Engineer: A tryptophan stands out among the mostly smaller side chains at this site on a DUF4258 domain-containing protein. Here are the sequences.

Target: MDIEAIRKAIILNCYEISQHAEREWHNDYLMLADLENAVLTGEIIEMYPDDPRGASCLISGKTTDRSPVHIVIGFLPKGWIRFITVYVPDPNKWEPDWKTRIKR

Starting minibinder: MSSEEELIKRAIAIGVESLKQYKNSDLPDEIKILLIAGKVFRLLQQEGRPSASEEEIKELVKKFSKESGGLQSFDEEFILEIVLKVIEIMKQ

Structure prediction before any mutation:
Amino acid sequence: MDIEAIRKAIILNCYEISQHAEREWHNDYLMLADLENAVLTGEIIEMYPDDPRGASCLISGKTTDRSPVHIVIGFLPKGWIRFITVYVPDPNKWEPDWKTRIKR
Amino acid sequence: MSSEEELIKRAIAIGVESLKQYKNSDLPDEIKILLIAGKVFRLLQQEGRPSASEEEIKELVKKFSKESGGLQSFDEEFILEIVLKVIEIMKQ
Repeated sequence: MDIEAIRKAIILNCYEISQHAEREWHNDYLMLADLENAVLTGEIIEMYPDDPRGASCLISGKTTDRSPVHIVIGFLPKGWIRFITVYVPDPNKWEPDWKTRIKR
Repeated sequence: MSSEEELIKRAIAIGVESLKQYKNSDLPDEIKILLIAGKVFRLLQQEGRPSASEEEIKELVKKFSKESGGLQSFDEEFILEIVLKVIEIMKQ
């Protein structure tokens, strides 16, 4: 599943939100629009084809107010997706582009 | 409140909340419209479609938009257009 298919799923509202992601979103004071905005303006930075819960990917994007956010998206049948995990990236673990892991 | 009126209230609430959340977003308005329409479509697909007349829907939009606070006449017109369009598509 590529970024265009993921963005289509967002626009068509063909997605589910996990309980874990919902808790993280609330704990970080994010809105649903922030998640949608981040997927629509972001890019895939890592792929997890062997995730035991099904294939997934990591998207790095921006909230509606341009703050960095990382979203793990799971792939579901028929072009649906799932928000698995949402977090604000740690500046001690990510380069300033929010797309490259710091190697040490 | 009837189950039909409640369903329309929920659809309007989606529109109102989405407009508020996307207020400062750089996304094109066309994309914001599609996002709201998608959410309304999913709601009506899951819950059934209302049989209310266009005039009844207009009155409910005015009523429930005021209850949500902060909306201008332009925003109410925008939400009405989206809700009516989705309902019309679903009557097919």

What surrounds that tryptophan, and how does the binder sit there?

Analyst: Target Trp80 lies on a strand, near Asn13 and Tyr15. The site continues across a helical surface with hydrophobic Ile10, Ile11 and Leu40 and acidic Glu36. The binder covers it with its first two helices and their connecting loop. All structures and outcomes here are computed, and none has been measured.

Engineer: Taking the starting binder as the working design, what does G38A/K39E do?

Analyst: Computed binding falls sharply, and the model finds no reliable pose. In the binder's second helix, Gly38 grazes target Ile11, Leu12 and Asn13, while Lys39 forms a salt bridge with target Glu36. Alanine may crowd that approach, and glutamate would put like charges together.

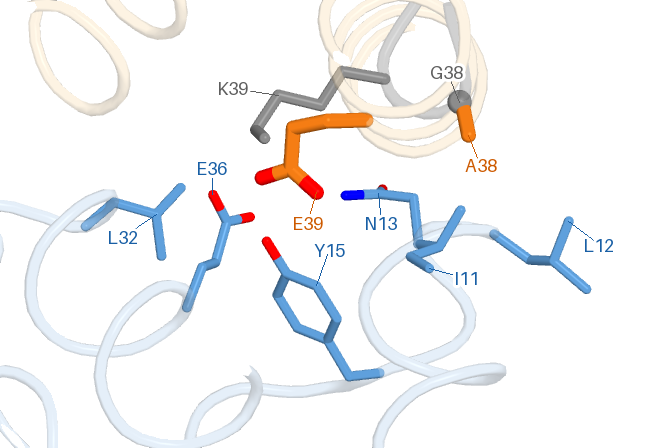
G38A/K39E is overlaid on the earlier pose near target Ile11, Asn13 and Glu36, with old side chains gray, new ones orange and target residues blue. Throughout, dashed lines are the polar contacts of just the one model drawn; the discussion ignores those that don't recur across predictions.

Engineer: And D26P/L34R?

Analyst: The modelled interface improves, making this the working design. In the binder's loop, Asp26 gives up a salt bridge with target Arg66, and Pro26 rests against target Asn37 and Thr64. Arg34 lies against target Ile11 as leucine did. Binder Leu35 gains contact with target Glu36, while binder Ser25 loses its hydrogen bond to target Asn37. Proline may stiffen the loop usefully, but either mutation could be responsible.

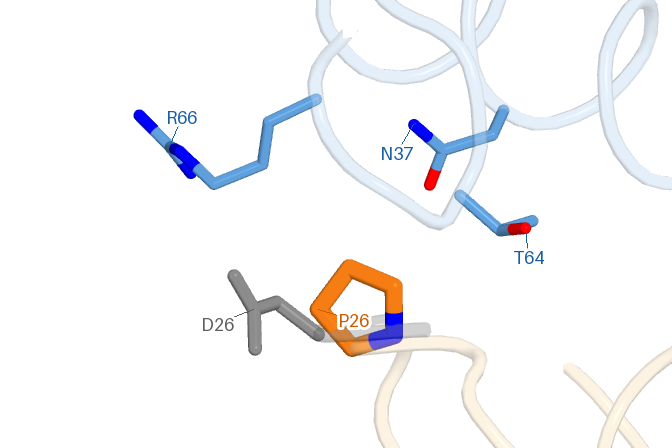
D26P is shown with target Asn37, Thr64 and Arg66.

Engineer: How does Q21V/K39A fare?

Analyst: It is predicted to bind far worse, with no dependable placement. Gln21, in the binder's first helix, touches target Met31 and Ala33 and hydrogen-bonds to the latter's backbone. Valine's side chain cannot make that bond, and Ala39 has no charge to offer target Glu36.

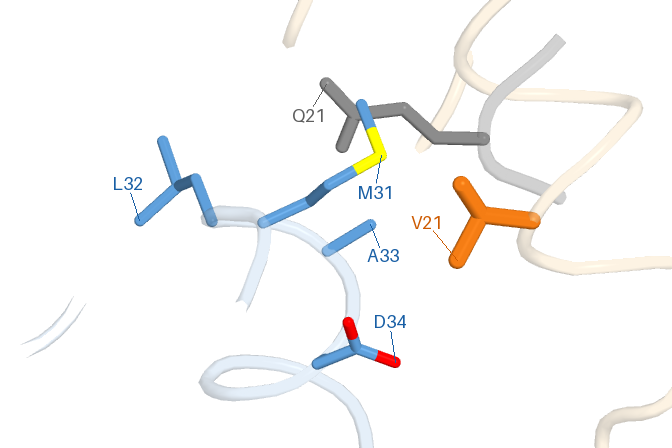
Q21V is shown with target Met31 and Ala33.

Engineer: What about R34T/L35T?

Analyst: Computed binding drops steeply and the pose becomes uncertain. In the working design, Arg34 touches target Ile11, and Leu35 nestles among target Ile10, Ile11, Glu36 and Leu40. Threonines are shorter and less suited to a helix, so they probably cover this largely hydrophobic patch poorly.

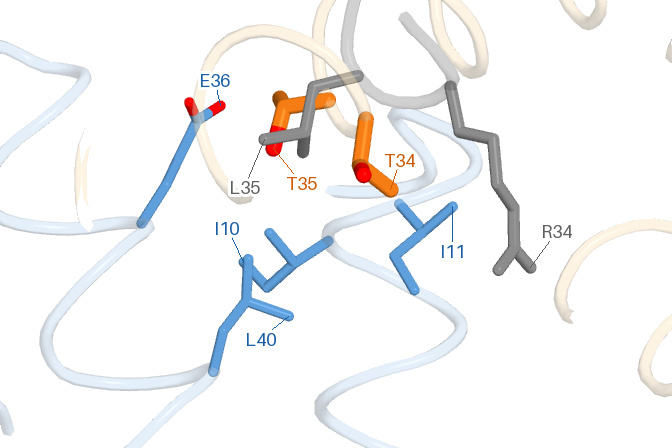
R34T/L35T is shown with target Ile10, Ile11, Glu36 and Leu40.

Engineer: Suppose the mutations are Q21W/P26N.

Analyst: That variant is much less likely to bind, by the model, which cannot place it convincingly. Tryptophan may be too bulky for glutamine's spot beside target Met31 and Ala33. Asparagine also removes the proline ring lying against target Asn37 and Thr64.

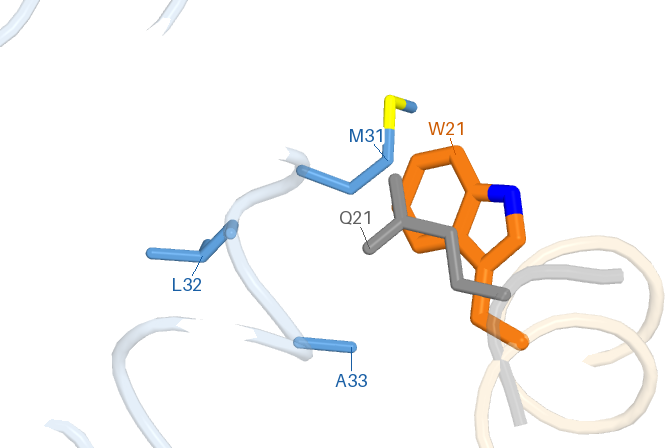
Q21W is shown with target Met31, Leu32 and Ala33.

Engineer: What happens with N24D/G38N?

Analyst: The modelled interface deteriorates greatly, though a pose survives. Binder loop position 24 only brushes target Thr64, before and after. Asn38 gains a hydrogen bond to the backbone of target Ile11 and touches target Asn13. However, binder Gln21 loses its hydrogen bond, and Pro26 leaves target Asn37 and Thr64. A side chain in place of glycine may shift the binder, so a new bond need not be a net gain.

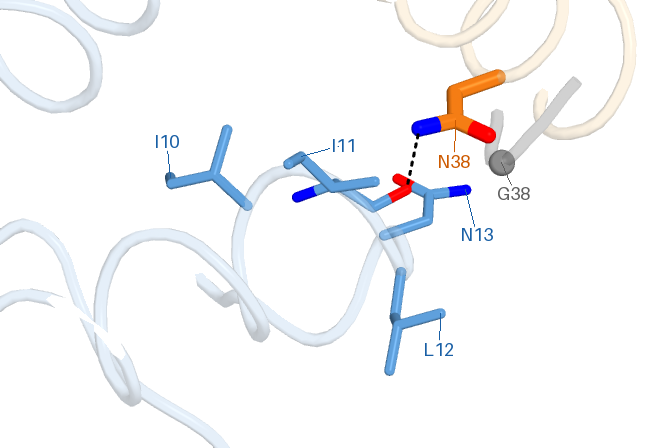
G38N is shown with target Ile11, Leu12 and Asn13.

Engineer: Where does Y22S/P26V lead?

Analyst: To a large fall in computed binding, without a trustworthy pose. Tyr22, in the binder's first helix, leans on target Ala33 and hydrogen-bonds to target Glu36. Serine keeps a hydroxyl but probably lacks the reach, and valine cannot constrain the loop as proline does.

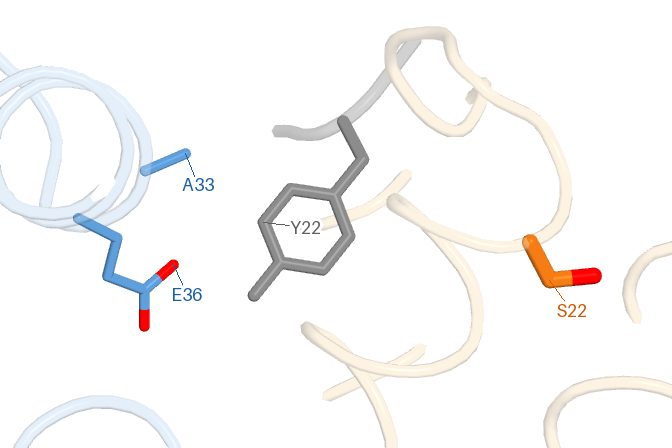
Y22S is overlaid on the earlier pose beside target Ala33 and Glu36.

Engineer: And P26D/K39Q, which brings back the aspartate?

Analyst: It is predicted to bind worse, though it keeps a defined pose. Asp26 recovers its salt bridge with target Arg66, but Gln39 touches target Leu32 instead of pairing with Glu36. Binder Leu35 loses target Ile11, and binder Arg42 loses target Trp80 and its bond to the Asn13 backbone. The restored bridge apparently cannot offset those losses.

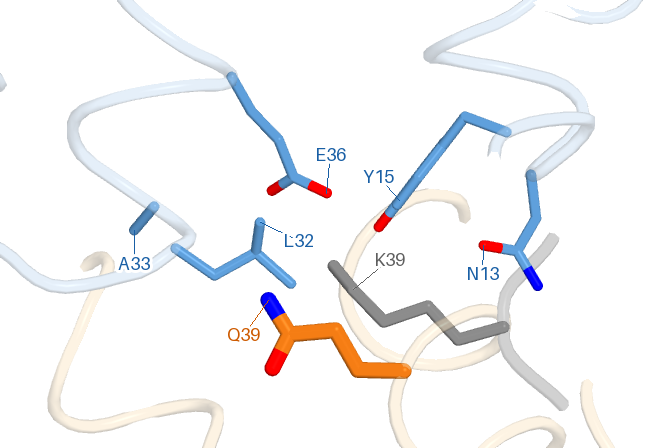
K39Q is shown with target Leu32 and Glu36.

Engineer: What does I31V/R42Y give?

Analyst: A much poorer modelled interface, with no settled arrangement. Both positions are in the binder's second helix. Ile31 only skims target Leu40, whereas Arg42 hydrogen-bonds to target Asn13 and the backbone of Asn13 and Tyr15, and lies against Trp80. Tyrosine cannot reproduce arginine's spread of hydrogen-bond donors, which seems the likelier cost.

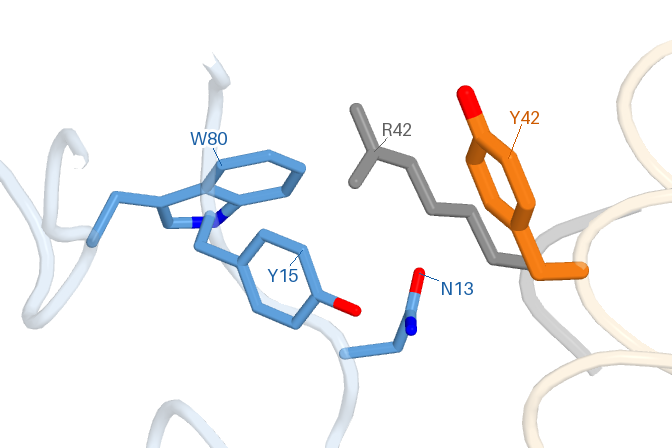
R42Y is overlaid on the earlier pose beside target Asn13, Tyr15 and Trp80.

Engineer: How about R10Q/Y22V?

Analyst: Computed binding goes down heavily, and the binder's position is unresolved. Its Arg10, in the first helix, has no consistent target contact. Suspicion therefore falls on Val22, which lacks tyrosine's ring for target Ala33 and its hydroxyl for Glu36, although an effect of Gln10 on the fold remains possible.

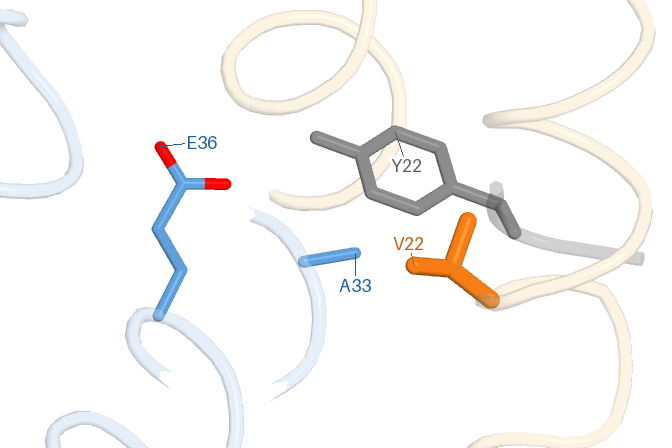
Y22V is shown with target Ala33 and Glu36.

Engineer: What comes of L27D/R34V?

Analyst: By the model, it is far less likely to bind, and no credible pose emerges. Binder loop residue Leu27 rests on target Leu40, an unwelcoming neighbor for charged aspartate. Valine may also fall short of target Ile11, which both leucine and arginine reach from position 34.

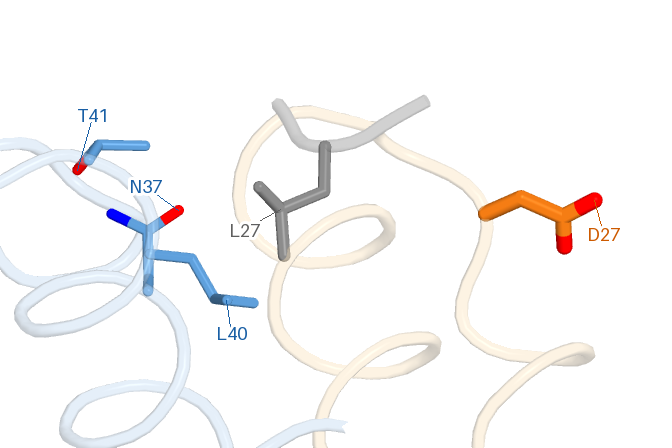
L27D is overlaid on the earlier pose beside target Asn37, Leu40 and Thr41.

Engineer: And L35I/K39Q?

Analyst: The modelled interface deteriorates severely, leaving no reliable pose. Gln39 forfeits the salt bridge with target Glu36, and isoleucine branches closer to the backbone than leucine, perhaps fitting poorly among target Ile10, Ile11 and Leu40. P26D/K39Q keeps its pose, which hints that shape matters at binder position 35, though the two variants also differ at 26.

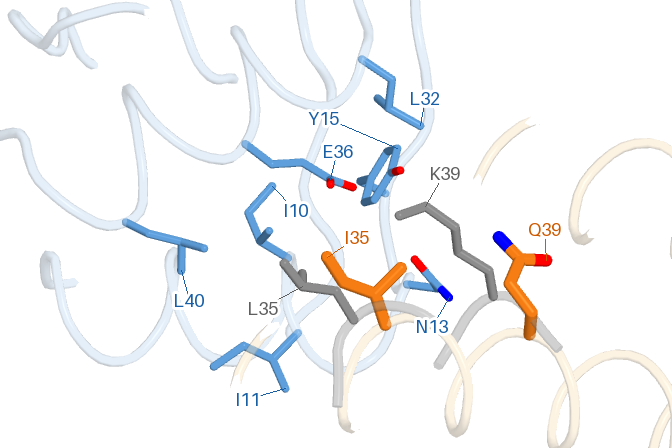
L35I/K39Q is shown with target Ile10, Ile11, Glu36 and Leu40.

Engineer: What is the prediction for Q21L/R42H?

Analyst: Far worse binding, with the placement in doubt. Leucine approximates glutamine's size but cannot hydrogen-bond to target Ala33. Histidine is shorter than arginine and usually neutral, so it probably cannot maintain the bonds around target Asn13 and Tyr15.

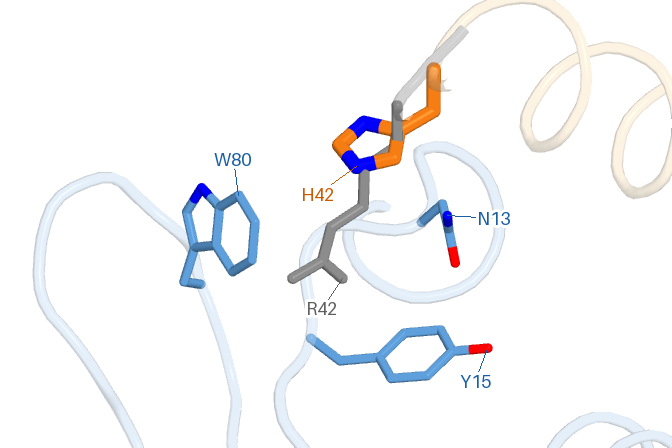
R42H is shown with target Asn13, Tyr15 and Trp80.

Engineer: Does Q21F/P26S change things?

Analyst: Computed binding declines sharply, and the model settles on no pose. Phenylalanine could cover target Met31 but has no polar group for the Ala33 backbone. Serine may loosen the binder loop beside target Asn37 and Thr64.

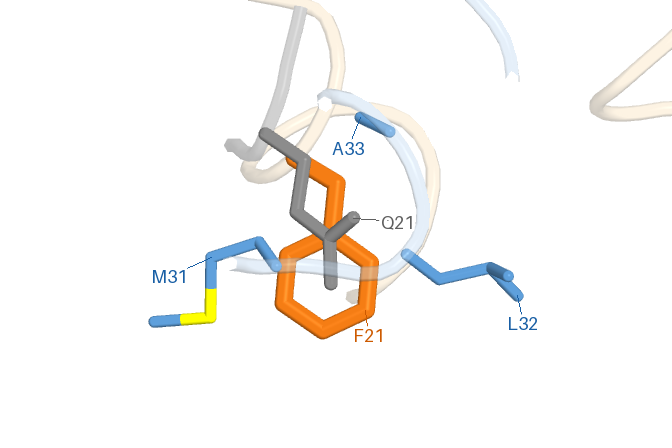
Q21F is shown with target Met31, Leu32 and Ala33.

Engineer: How does L27F/R42K compare?

Analyst: It is predicted to bind much worse and lacks a convincing pose. Phenylalanine remains hydrophobic but may be too large against target Leu40. Lysine keeps the charge without arginine's flat guanidinium group, which suits both hydrogen bonding around target Asn13 and lying against Trp80. Similar chemistry is apparently insufficient at one or both positions.

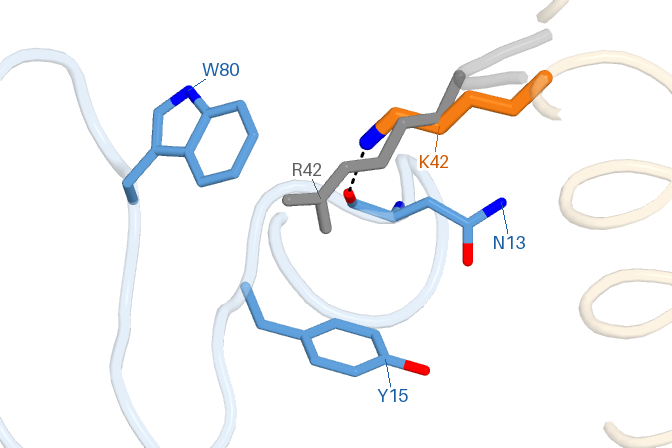
R42K is shown with target Asn13, Tyr15 and Trp80.

Engineer: What about Y22M/K39Y?

Analyst: Binding becomes far less likely, by the model, and the pose is indeterminate. Both original side chains engage target Glu36. Methionine lacks the hydroxyl of binder Tyr22, and tyrosine lacks the charge of Lys39, so that acid probably loses much of its support.

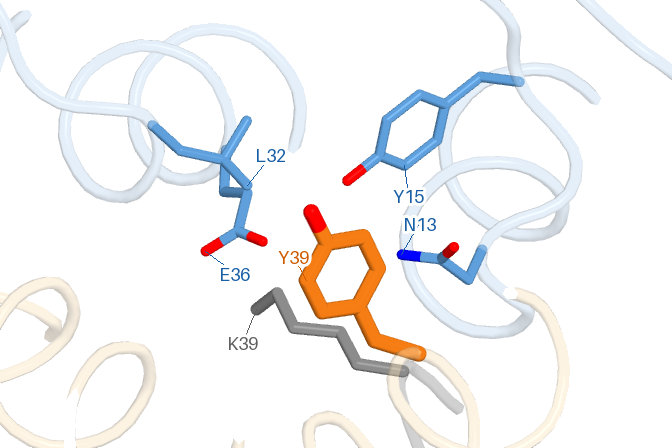
K39Y is overlaid on the earlier pose near target Tyr15, Leu32 and Glu36.

Engineer: And L60I/Q72M?

Analyst: Computed binding goes up, and this variant becomes the working design. Position 60 is in the binder's third helix and 72 is in a loop. Neither holds a steady contact with the target, before or after, so the contacts do not explain the gain.

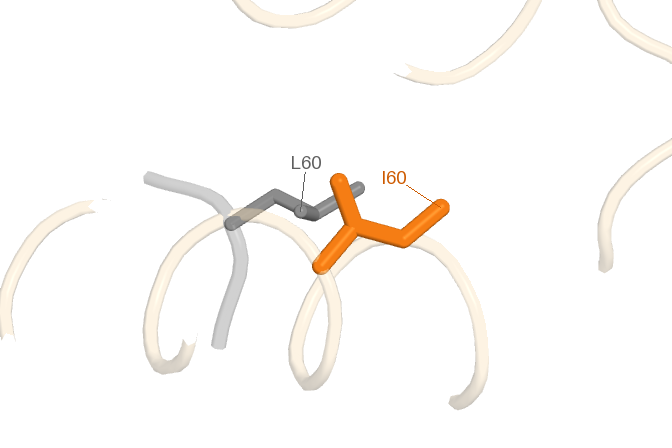
L60I is shown with no target residue near enough to draw.

Engineer: What does Y22F/L35Y do?

Analyst: The modelled interface deteriorates badly, with no secure placement. Phe22 keeps the ring but lacks the hydroxyl that bonds to target Glu36. Tyr35 brings a larger, partly polar side chain to leucine's place among target Ile10, Ile11 and Leu40. Either could be disruptive.

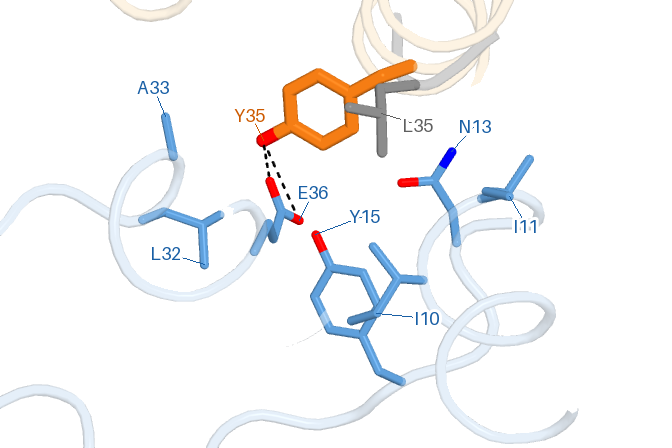
L35Y is shown with target Ile10, Ile11 and Glu36.

Engineer: Which design comes out best overall?

Analyst: The one carrying D26P/L34R/L60I/Q72M. It is predicted to bind better than the starting binder, and its interface is confidently modelled.

Final sequence: MSSEEELIKRAIAIGVESLKQYKNSPLPDEIKIRLIAGKVFRLLQQEGRPSASEEEIKEIVKKFSKESGGLMSFDEEFILEIVLKVIEIMKQ

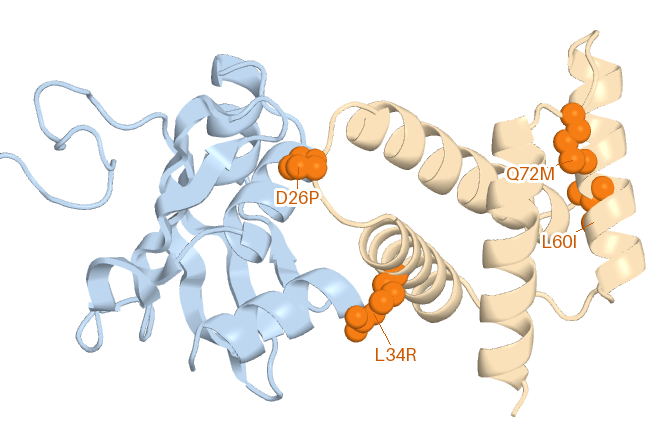
The final complex shows the target in pale blue and the binder in pale orange, with side chains that differ from the start as orange spheres.

Engineer: So what does this target want from a binder?

Analyst: The mutations come in pairs, so individual preferences are inferences. The predictions favor leucines at binder positions 27 and 35, covering target Leu40 and the Ile10 and Ile11 patch, with a long side chain at 34 reaching Ile11. Target Glu36 is best served by a hydroxyl from binder Tyr22 and a positive charge from Lys39. Binder Gln21 supplies a hydrogen bond to the target's Ala33 backbone, and Arg42 lies against target Trp80 while bonding, in the final design, to the Leu12 and Asn13 backbone. Proline suits binder position 26, beside target Asn37, and glycine suits the close approach at 38.

The predictions argue against adding a side chain at binder position 38, removing the positive charge at 39, putting an acid at 27, or reshaping the leucines. They also disfavor replacing the polar groups at 21, 22 and 42, even with close chemical relatives.